# Reading an antibody interface on a bacterial response regulator

The target is a DNA-binding NarL/FixJ family response regulator from Methylobacterium brachiatum, possibly a single domain of it: MMGPATTGVPNLTAVEVAVLRRAVGGLAEKEIATELGLCRQSVGRHLRRIRNKAGITTLQSRRPLVLLARRLGLEPT

The starting binder is an antibody Fv with heavy and light variable domains: VH: QVQLQESGPELVKPGASVKISCKASGYTSTLSTFSWVKQSNGKSLEWIGIINSDLGIANYNQKFKGKATLTVDQASSTAYMQLNSLTSEDSAVYYCVRRDVLAILKDYWGQGTTLTVSS VL: DIVLTQSPSSIYASLGERVTLTCKASQDVDYLLNWFQQKPGKSPKTLIYRASKLMDGVPSRFSGGGSGQDYSLTISSLEFEDIGIYYCLQYSSVPLTFGGGTRLEIK

In silico complex, binder last:
Amino acid sequence: MMGPATTGVPNLTAVEVAVLRRAVGGLAEKEIATELGLCRQSVGRHLRRIRNKAGITTLQSRRPLVLLARRLGLEPT
Amino acid sequence: QVQLQESGPELVKPGASVKISCKASGYTSTLSTFSWVKQSNGKSLEWIGIINSDLGIANYNQKFKGKATLTVDQASSTAYMQLNSLTSEDSAVYYCVRRDVLAILKDYWGQGTTLTVSS
Amino acid sequence: DIVLTQSPSSIYASLGERVTLTCKASQDVDYLLNWFQQKPGKSPKTLIYRASKLMDGVPSRFSGGGSGQDYSLTISSLEFEDIGIYYCLQYSSVPLTFGGGTRLEIK
């Protein structure tokens, strides 16, 4: 959580933000797990929670996550 | 065009501690990780651990828990590794390795820091 | 820990020759394997990431392949500048582990 929650956007934890930014950057779940010191299953759970919080129903597509990161100002630079 | 500059060589006595720095410069993503690698006898390579720049969380090779402590200063784009309770077995070249998320895990290596532990 | 076994330990080859190095993992590493080169007295330079992707600036004579537990690095036509030690690195599982290296020399 990087600041107060905003109306109409999901309130992501710091770990969820870190996971989202790496997923948008093109990393696979195992690669994200290595970078963040998490197990792969934990990364998968965080991605599901991000999708749930954002109302994303597509499980395999990265594009809704890219659009979410853009809306939140979290795209990797 | 990422450049990694490690601190210079160290000559230390057994039992001391040392802190090696690794400064990243050039155009880079702000979202990165730093790994540290030990190279013994110019050949044998061991991964020490990784630290992410955004969360500041380190994950260590079990072999190096208690020996190494990893930190990062986001403002200066500098990673640090402290090695404690030095023995002659810690004499090696230590590399920092920076991963660029935008380059999908392309690894960029520092020039190496030679550590010599002698009585 | 995943053990990476590189073979051969040394290669002596002629200029222009096709050279293949292998890296066998004790477990499936799912293409999460890099190759890097270390020239004498120099720091390592990554050549291949994700088993087959070339780093920017690496000559096209280098290629990577394989899957599962079995990976290879091929130099299609050996050049004098290719002398050095080649290592594989897996990042599928913590701790990250390295192969023992293959020394490449010109005969």
């Amino acid at each position: 959580m990087m600041g107060p929650a905003t109306t109409g956007v999901p309130n992501l934890t710091a770990v969820e933000v870190a996971v989202l930014r790496r997923a948008v950057g093109g990393l696979a779940e195992k690669e994200i797990a290595t970078e963040l010191g998490l197990c792969r299953q934990s990364v998968g759970r965080h991605l599901r929670r991000i999708r749930n919080k954002a109302g994303i129903t597509t499980l395999q597509s990265r594009r809704p996550l890219v659009l979410l990161a853009r809306r939140l100002g979290l795209e990797p630079t | 065009q990422v450049q990694l500059q490690e601190s210079g060589p160290e000559l230390v006595k057994p039992g001391a501690s040392v802190k090696i720095s690794c400064k990243a410069s050039g155009y880079t993503s702000t979202l990165s990780t730093f790994s540290w690698v030990k190279q013994s006898n110019g050949k044998s390579l061991e991964w020490i651990g990784i630290i992410n720049s955004d969360l500041g969380i380190a994950n260590y090779n079990q072999k190096f828990k208690g020996k190494a402590t990893l930190t990062v200063d986001q403002a200066s784009s500098t990673a640090y590794m402290q090695l404690n309770s030095l023995t002659s077995e810690d004499s090696a070249v230590y590399y920092c390795v920076r991963r660029d998320v935008l380059a999908i895990l392309k690894d960029y290596w520092g020039q190496g820091t030679t550590l010599t532990v002698s009585s | 820990d995943i053990v990476l076994t590189q073979s051969p330990s040394s290669i002596y080859a002629s200029l222009g020759e096709r050279v293949t190095l292998t890296c066998k993992a004790s477990q499936d590493v799912d293409y999460l394997l890099n190759w890097f080169q270390q020239k004498p007295g120099k720091s390592p330079k990554t050549l291949i990431y994700r088993a087959s992707k070339l780093m920017d600036g690496v000559p096209s004579r280098f290629s990577g392949g394989g899957s599962g537990q079995d990976y290879s690095l091929t130099i299609s036509s050996l050049e004098f500048e290719d002398i050095g030690i080649y290592y594989c690195l897996q990042y599928s599982s913590v701790p990250l582990t390295f192969g023992g290296g293959t020394r490449l020399e010109i005969k």

On the target, one helical stretch offers small nonpolar side chains at Ala14, Val15 and Ala18, followed by the basic Arg21 and Arg22. A loop through Gly26 and Leu27 leads to a helix bearing Lys30, Glu31, Thr34, Glu35 and Leu36. Gly37 and the terminal Pro76 and Thr77 complete the site.

Numbering runs sequentially along each chain, and residues marked heavy or light belong to the binder. Each variant is compared with the parent, the best design so far. All structures and outcomes are computed, not measured.

## Around the target's Thr34 and Glu35

How does heavy V101S, in CDR-H3, stack up against the parent on binding?

Prediction: Ahead of it. Heavy Val101 packs against the target's Leu27, whereas serine hydrogen-bonds to Glu35. A small hydroxyl plausibly suits that carboxylate better than a branched hydrocarbon. Elsewhere, heavy Asn59 gains a hydrogen bond to the Thr34 backbone, light Ser92 gains one to Lys30, and light Val94 settles against Thr34. This variant becomes the parent.

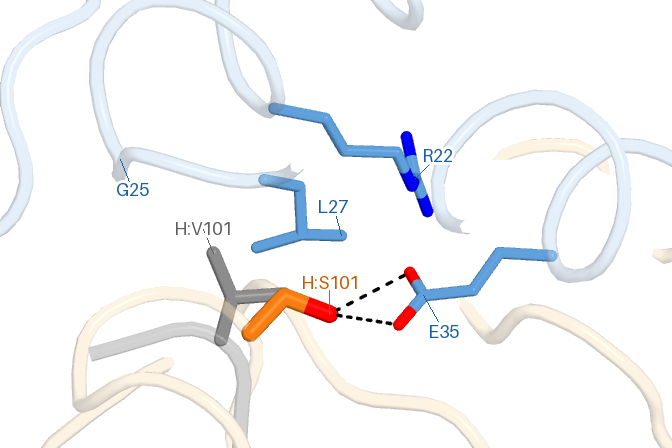
Heavy V101S beside target Arg22, Gly25, Leu27 and Glu35, with the old side chain gray, the new one orange and the target blue. Only one of the repeated predictions is pictured each time, with dashes for its possible hydrogen bonds; the text counts only contacts that most of the models share.

If we swap in heavy N59L, in CDR-H2, does the binder hold the target any differently?

Prediction: Yes, it loses much of its hold. Leucine still touches the target's Gly37 and rests on Thr34, but cannot make asparagine's hydrogen bond, and light Val94 slips off Thr34. The exposed backbone here may prefer a polar neighbour.

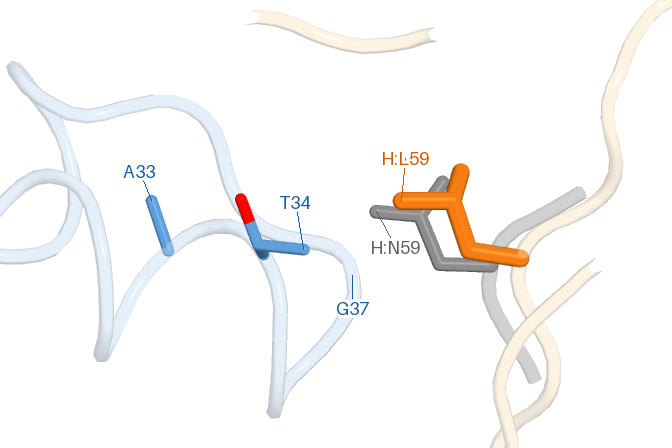
Heavy N59L near target Ala33, Thr34 and Gly37.

How does heavy N59E, at the same position, alter the way the binder recognises the target?

Prediction: Recognition worsens sharply. No reliable bound arrangement emerges, so there are no new contacts to read. Glutamate is polar, but it is also longer, charged and unable to donate a hydrogen bond. With the leucine result, this suggests a preference for a compact, neutral donor.

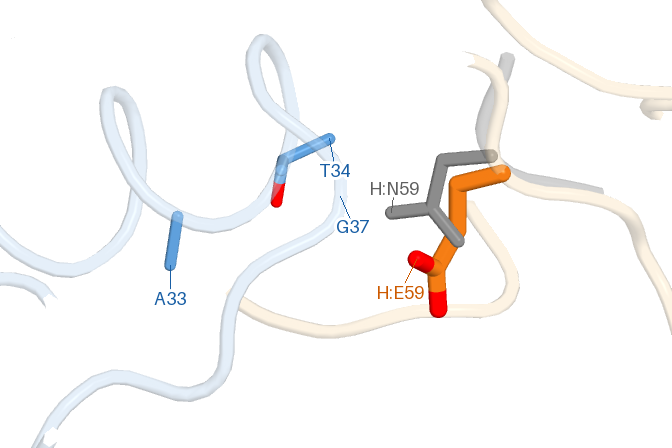
Heavy N59E, laid onto the parent's pose, near target Ala33, Thr34 and Gly37.

## The basic patch and its surroundings

After heavy L31G (CDR-H1), heavy R99K (CDR-H3) and light L32R (CDR-L1), does the binder attach better?

Prediction: No, it attaches less well. Heavy Leu31 lies against the target's Arg21 and Arg22; glycine replaces that packing with backbone hydrogen bonds to Arg22 and Thr77. Heavy Lys99 only grazes Glu35, as arginine does. Light Arg32 merely brushes Ala28 and Glu31, where leucine packs on Glu31. Hydrogen bonds from heavy Ser101 to Glu35 and light Arg50 to Gly26 also disappear. Lost packing may matter, but no swap can be singled out.

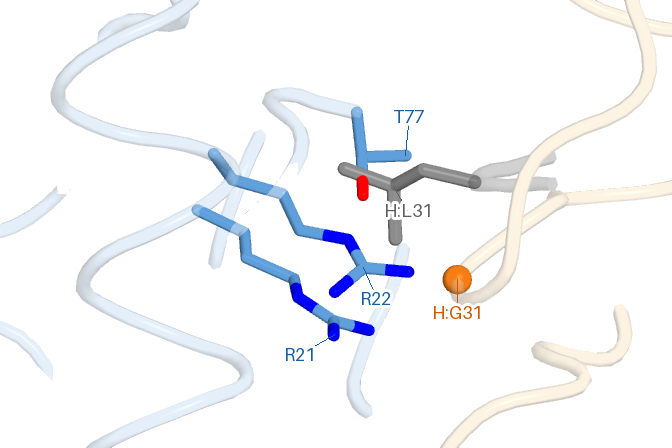
Heavy L31G beside target Arg21, Arg22 and Thr77.

Tighter or looser binding after heavy L31K, heavy S101T and light R50F, the last in CDR-L2?

Prediction: Far looser. The complex cannot be placed with confidence. Chemistry offers suspects: heavy Lys31 brings positive charge toward the target's arginines, heavy Thr101 adds a branch near Glu35, and light Phe50 can reproduce neither arginine's salt bridge to Glu31 nor its hydrogen bond to the Gly26 backbone.

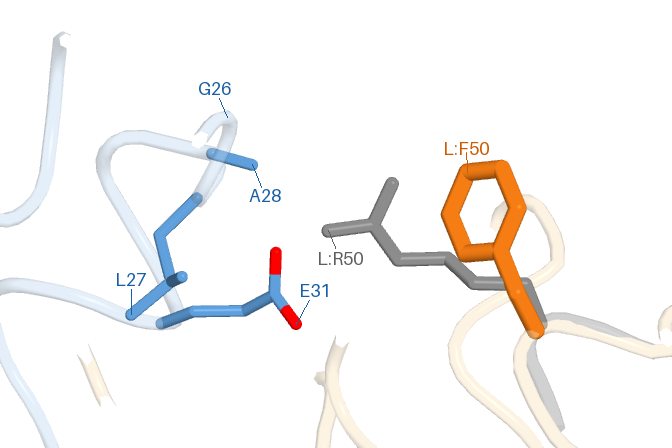
Light R50F, laid onto the parent's pose, near target Gly26, Leu27, Ala28 and Glu31.

Where does heavy T28W, in CDR-H1, stand against the parent on binding?

Prediction: Roughly level. Neither threonine nor tryptophan makes lasting contact with the target, although heavy Ser101 now packs against Leu27. The large ring apparently has nothing to grip, and the parent stays.

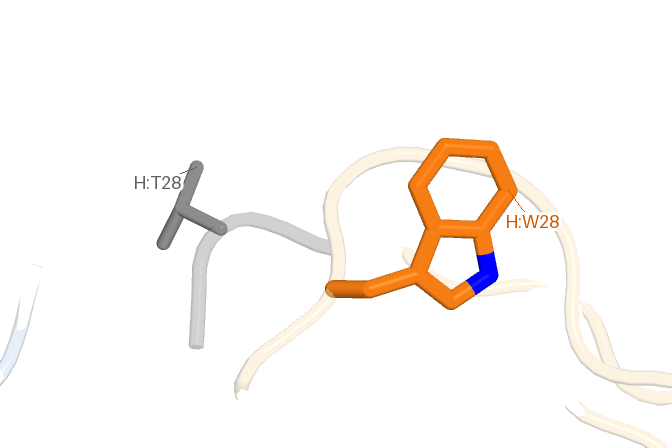
Heavy T28W, with no target residue close enough to draw.

If we swap in heavy D54L, in CDR-H2, does the binder's hold change?

Prediction: Yes, it loses hold badly. Heavy Asp54 forms a salt bridge with the target's Arg22, and the leucine variant yields no dependable pose. Leucine is similar in shape but uncharged, so the charge pair is probably an anchor.

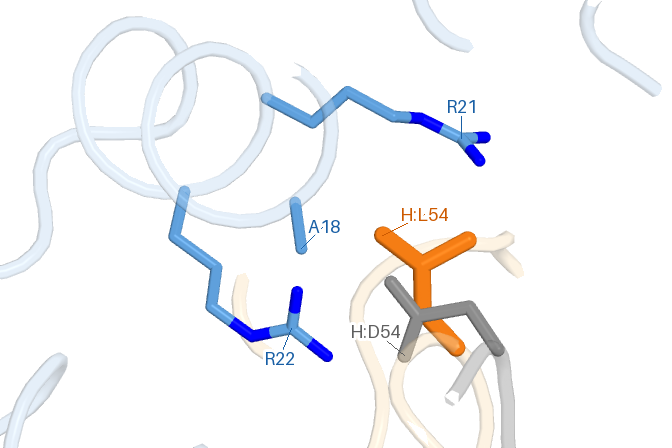
Heavy D54L, laid onto the parent's pose, near target Ala18, Arg21 and Arg22.

## The CDR-H3 loop and its neighbours

How do heavy L102T and L105R, in CDR-H3, together with light V94L, in CDR-L3, alter recognition?

Prediction: Recognition improves. Heavy Leu105 hardly reaches the target's Glu31, but arginine forms salt bridges with both Glu31 and Glu35 while lying against Leu27. Heavy Thr102 gives up leucine's packing on Pro76 and skims Gly25 and Leu27. Light Leu94 keeps valine's contact with Thr34, and heavy Ala103 gains packing on Gly26.

Heavy Ile50 loses its Thr34 contact, and heavy Asn59 and light Arg50 lose their hydrogen bonds to the target backbone, so those bonds are not indispensable. Arginine's match to the acidic helix is an appealing explanation, though untested alone. All three swaps pass into the new parent.

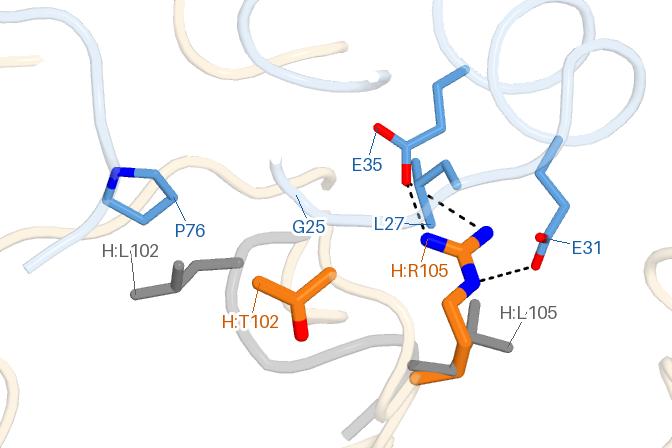
Heavy L105R and L102T among target Gly25, Leu27, Glu31, Glu35 and Pro76.

Does the binder attach better after heavy L31D, in CDR-H1?

Prediction: No, it attaches far less well. Aspartate trades leucine's packing for salt bridges with the target's Arg21 and Arg22, but the interface rearranges. Heavy Asp54 loses Arg22, heavy Asn52 and Ala103 lose their hydrogen bonds to the Glu35 and Gly25 backbones, and heavy Arg105 ends up near the like-charged Arg22. New hydrogen bonds from heavy Asn59 to Gly37 and heavy Ser101 to Thr77 do not compensate. The added acid may compete for an arginine that already has a partner.

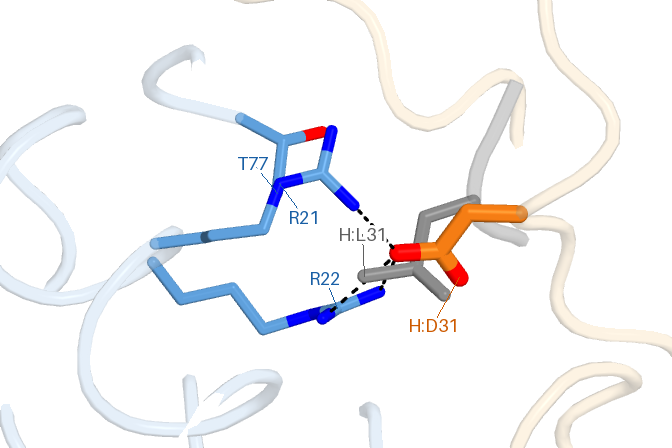
Heavy L31D beside target Arg21, Arg22 and Thr77, with the old binder laid onto the new pose.

Tighter or looser binding after heavy A103Y, in CDR-H3?

Prediction: Tighter. Alanine and tyrosine both make a backbone-to-backbone hydrogen bond with the target's Gly25 and pack on Gly26, so the contacts do not explain the gain. Glycine leaves a flat surface that a ring might cover more fully. The tyrosine is carried forward into the parent.

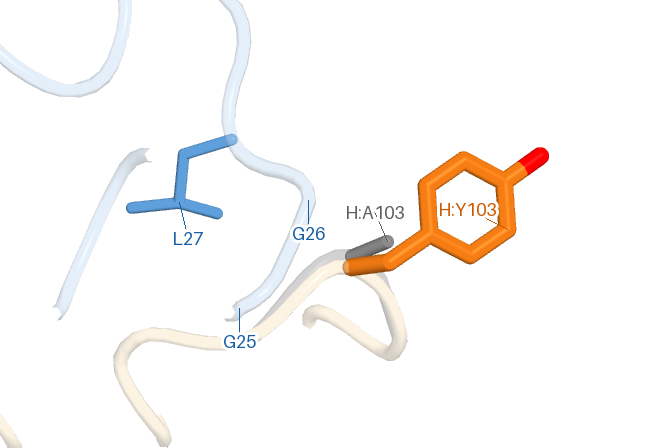
Heavy A103Y beside target Gly25, Gly26 and Leu27.

## CDR-H2 and the nonpolar surface

How does heavy I57L stack up against the parent on binding?

Prediction: About level. Isoleucine only brushes the target's Leu36, and leucine makes no consistent contact. This CDR-H2 position seems peripheral, and the parent stays.

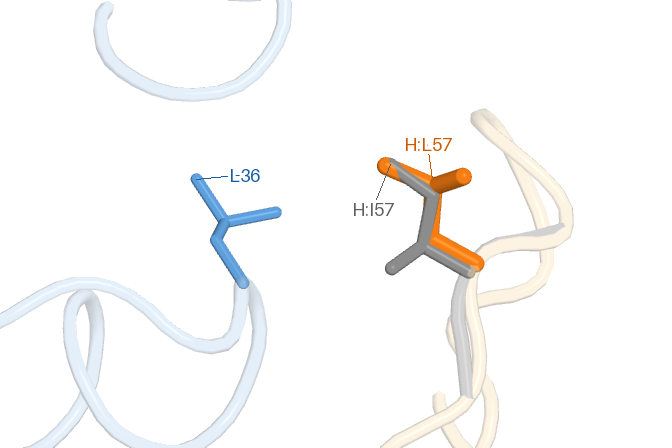
Heavy I57L near target Leu36.

If we swap in heavy L55I, in the same loop, does the binder hold on any differently?

Prediction: Yes, it loses hold. Leucine spans the target's Ala14, Val15 and Ala18, while isoleucine reaches only Ala18. The two are equally large, but isoleucine branches nearer the backbone, which probably fits this shallow patch less well.

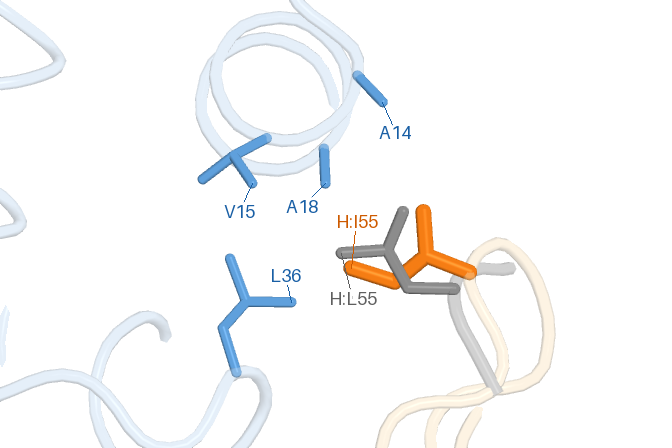
Heavy L55I beside target Ala14, Val15, Ala18 and Leu36.

## Heavy and light loops along the acidic helix

How do heavy S101T, light D30N (CDR-L1) and light S92V (CDR-L3) alter recognition?

Prediction: Recognition worsens greatly. Heavy Thr101 keeps the hydrogen bond to the target's Glu35 and adds packing on Arg22, Leu27 and Glu35. Light Asn30 loses aspartate's faint touch on Lys30. Light Val92 packs on Lys30 and bonds through its backbone to Thr34, both of which serine only grazes. Despite these additions, heavy Tyr103 comes off Gly26. Threonine's extra methyl may nudge CDR-H3, though the light swaps could also contribute.

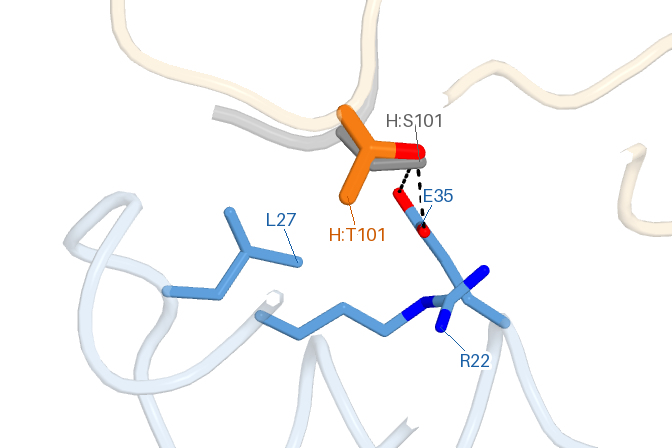
Heavy S101T beside target Arg22, Leu27 and Glu35.

Does the binder attach better after light S93Q, in CDR-L3?

Prediction: No, about as before. Both side chains just skim the target's Thr34, and heavy Arg105 picks up some packing on Glu31. The longer amide finds no evident partner and is not kept.

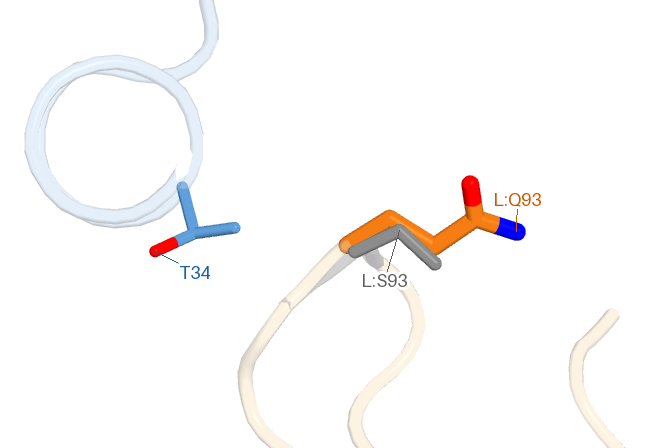
Light S93Q near target Thr34.

Tighter or looser binding after heavy L31V, in CDR-H1, with heavy N52T and I57L, in CDR-H2?

Prediction: Neither, really. Heavy Val31 preserves the packing on the target's Arg21 and Arg22. Heavy Thr52 loses asparagine's hydrogen bond to the Glu35 backbone and sits loosely by Arg22, Glu35 and Leu36, while heavy Leu57 now packs on Leu36. These changes may be individually mild or may offset each other. The parent stays.

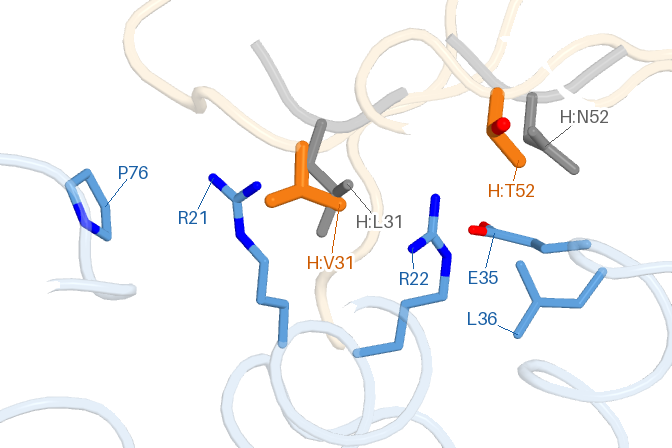
Heavy L31V and N52T near target Arg21, Arg22, Glu35, Leu36 and Pro76.

## CDR-H3 and the glycine turn

How does heavy S101P compare with the parent on binding?

Prediction: Far behind it. Proline packs against the target's Arg22, Leu27 and Glu35 but cannot donate serine's hydrogen bond. Heavy Arg105 gains packing on Glu31, yet heavy Tyr103 loses both its Gly25 hydrogen bond and its Gly26 contact. The rigid ring probably reshapes the loop.

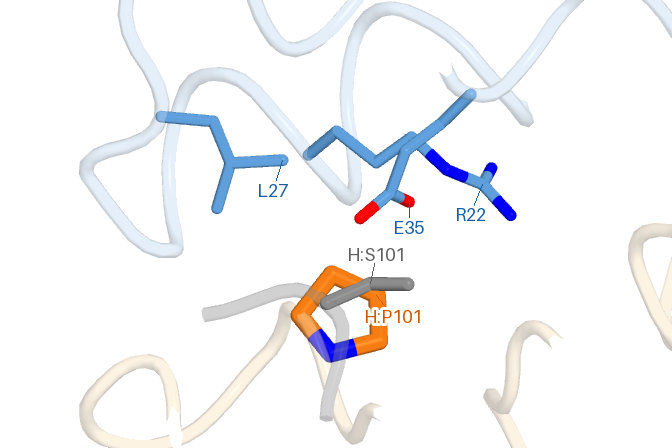
Heavy S101P beside target Arg22, Leu27 and Glu35.

If we swap in heavy T102V, heavy R105G and light L32V, does the hold change?

Prediction: Yes, it weakens. Heavy Gly105 gives up arginine's salt bridges and its packing on the target's Leu27. Heavy Val102 shifts toward Pro76, and light Val32 stays on Glu31. Heavy Arg99 takes up a salt bridge with Glu31 and the light Ser92 backbone bonds to Thr34, but heavy Tyr103 leaves Gly25 and Gly26. This fits a useful role for heavy Arg105 without isolating it.

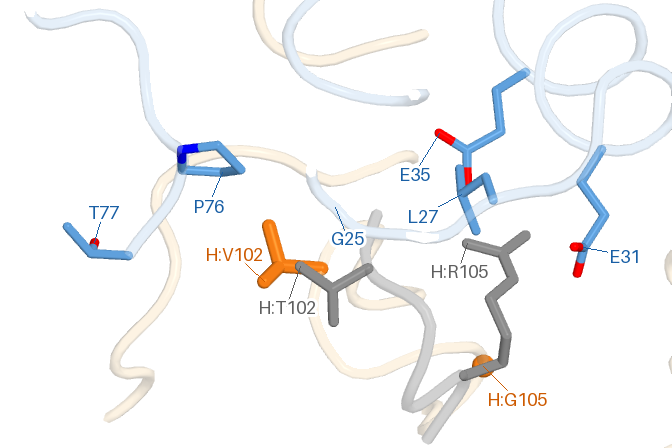
Heavy T102V and R105G among target Gly25, Leu27, Glu31, Glu35, Pro76 and Thr77.

How do heavy S29V, in CDR-H1, and heavy S101T and T102A, in CDR-H3, alter recognition?

Prediction: Recognition is much worse. Heavy Val29 loses serine's slight touch on the target's Thr77. Heavy Thr101 packs on Leu27 and Glu35 without the hydrogen bond, and heavy Ala102 only grazes Arg21, Gly25 and Pro76. Heavy Tyr103 moves from the glycines to Pro76, and heavy Arg105 loses Glu35. The loop appears displaced, though the responsible swap is uncertain.

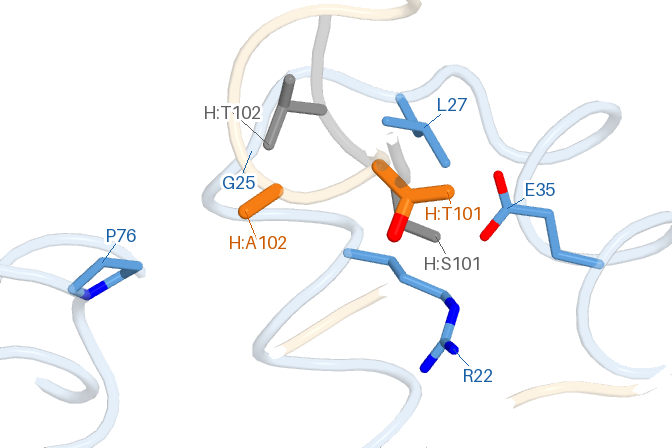
Heavy S101T and T102A near target Arg22, Gly25, Leu27, Glu35 and Pro76.

## What this target wants

The best design carries heavy V101S, L102T, A103Y and L105R with light V94L. It is predicted to bind far better than the start, with a confidently modelled interface: VH: QVQLQESGPELVKPGASVKISCKASGYTSTLSTFSWVKQSNGKSLEWIGIINSDLGIANYNQKFKGKATLTVDQASSTAYMQLNSLTSEDSAVYYCVRRDSTYIRKDYWGQGTTLTVSS VL: DIVLTQSPSSIYASLGERVTLTCKASQDVDYLLNWFQQKPGKSPKTLIYRASKLMDGVPSRFSGGGSGQDYSLTISSLEFEDIGIYYCLQYSSLPLTFGGGTRLEIK

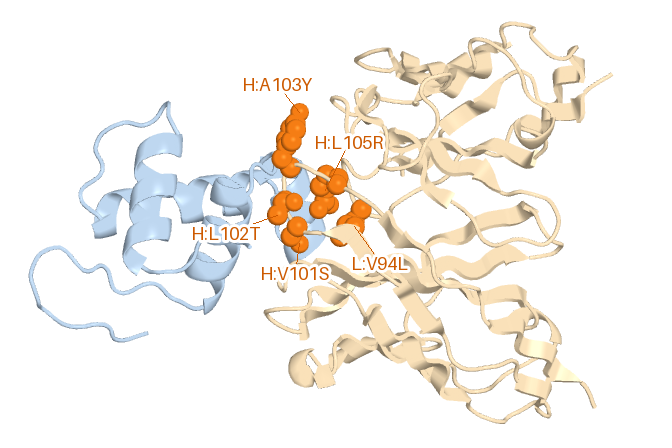
The final complex, with the target pale blue, the binder pale orange and side chains that differ from the start shown as orange spheres.

The predictions favor matching each charged patch: heavy Asp54 for the target's Arg22, heavy Arg105 for Glu31 and Glu35, and light Arg50 for Glu31. They favor a small hydroxyl at heavy 101, bonded to Glu35, and tyrosine at heavy 103, seated on Gly25 and Gly26. Every variant that dislodges this tyrosine fares worse.

Around that core, they favor leucine at heavy 55 for the Ala14, Val15 and Ala18 patch, and an aliphatic side chain at heavy 31 against the arginines. Heavy Thr33 and Asn52 meet Glu35, while light Leu32 and Leu94 cover Glu31 and Thr34. Heavy 28, heavy 57 and light 93 are indifferent to the swaps tried.

The predictions argue against charge at heavy 31, removing the acid at heavy 54, leucine or glutamate in place of heavy Asn59, and proline at heavy 101. Threonine at heavy 101 is suspect too, though it is only tried alongside other swaps. On this target, an added contact seems to be a poor bargain when it unseats the contacts around it.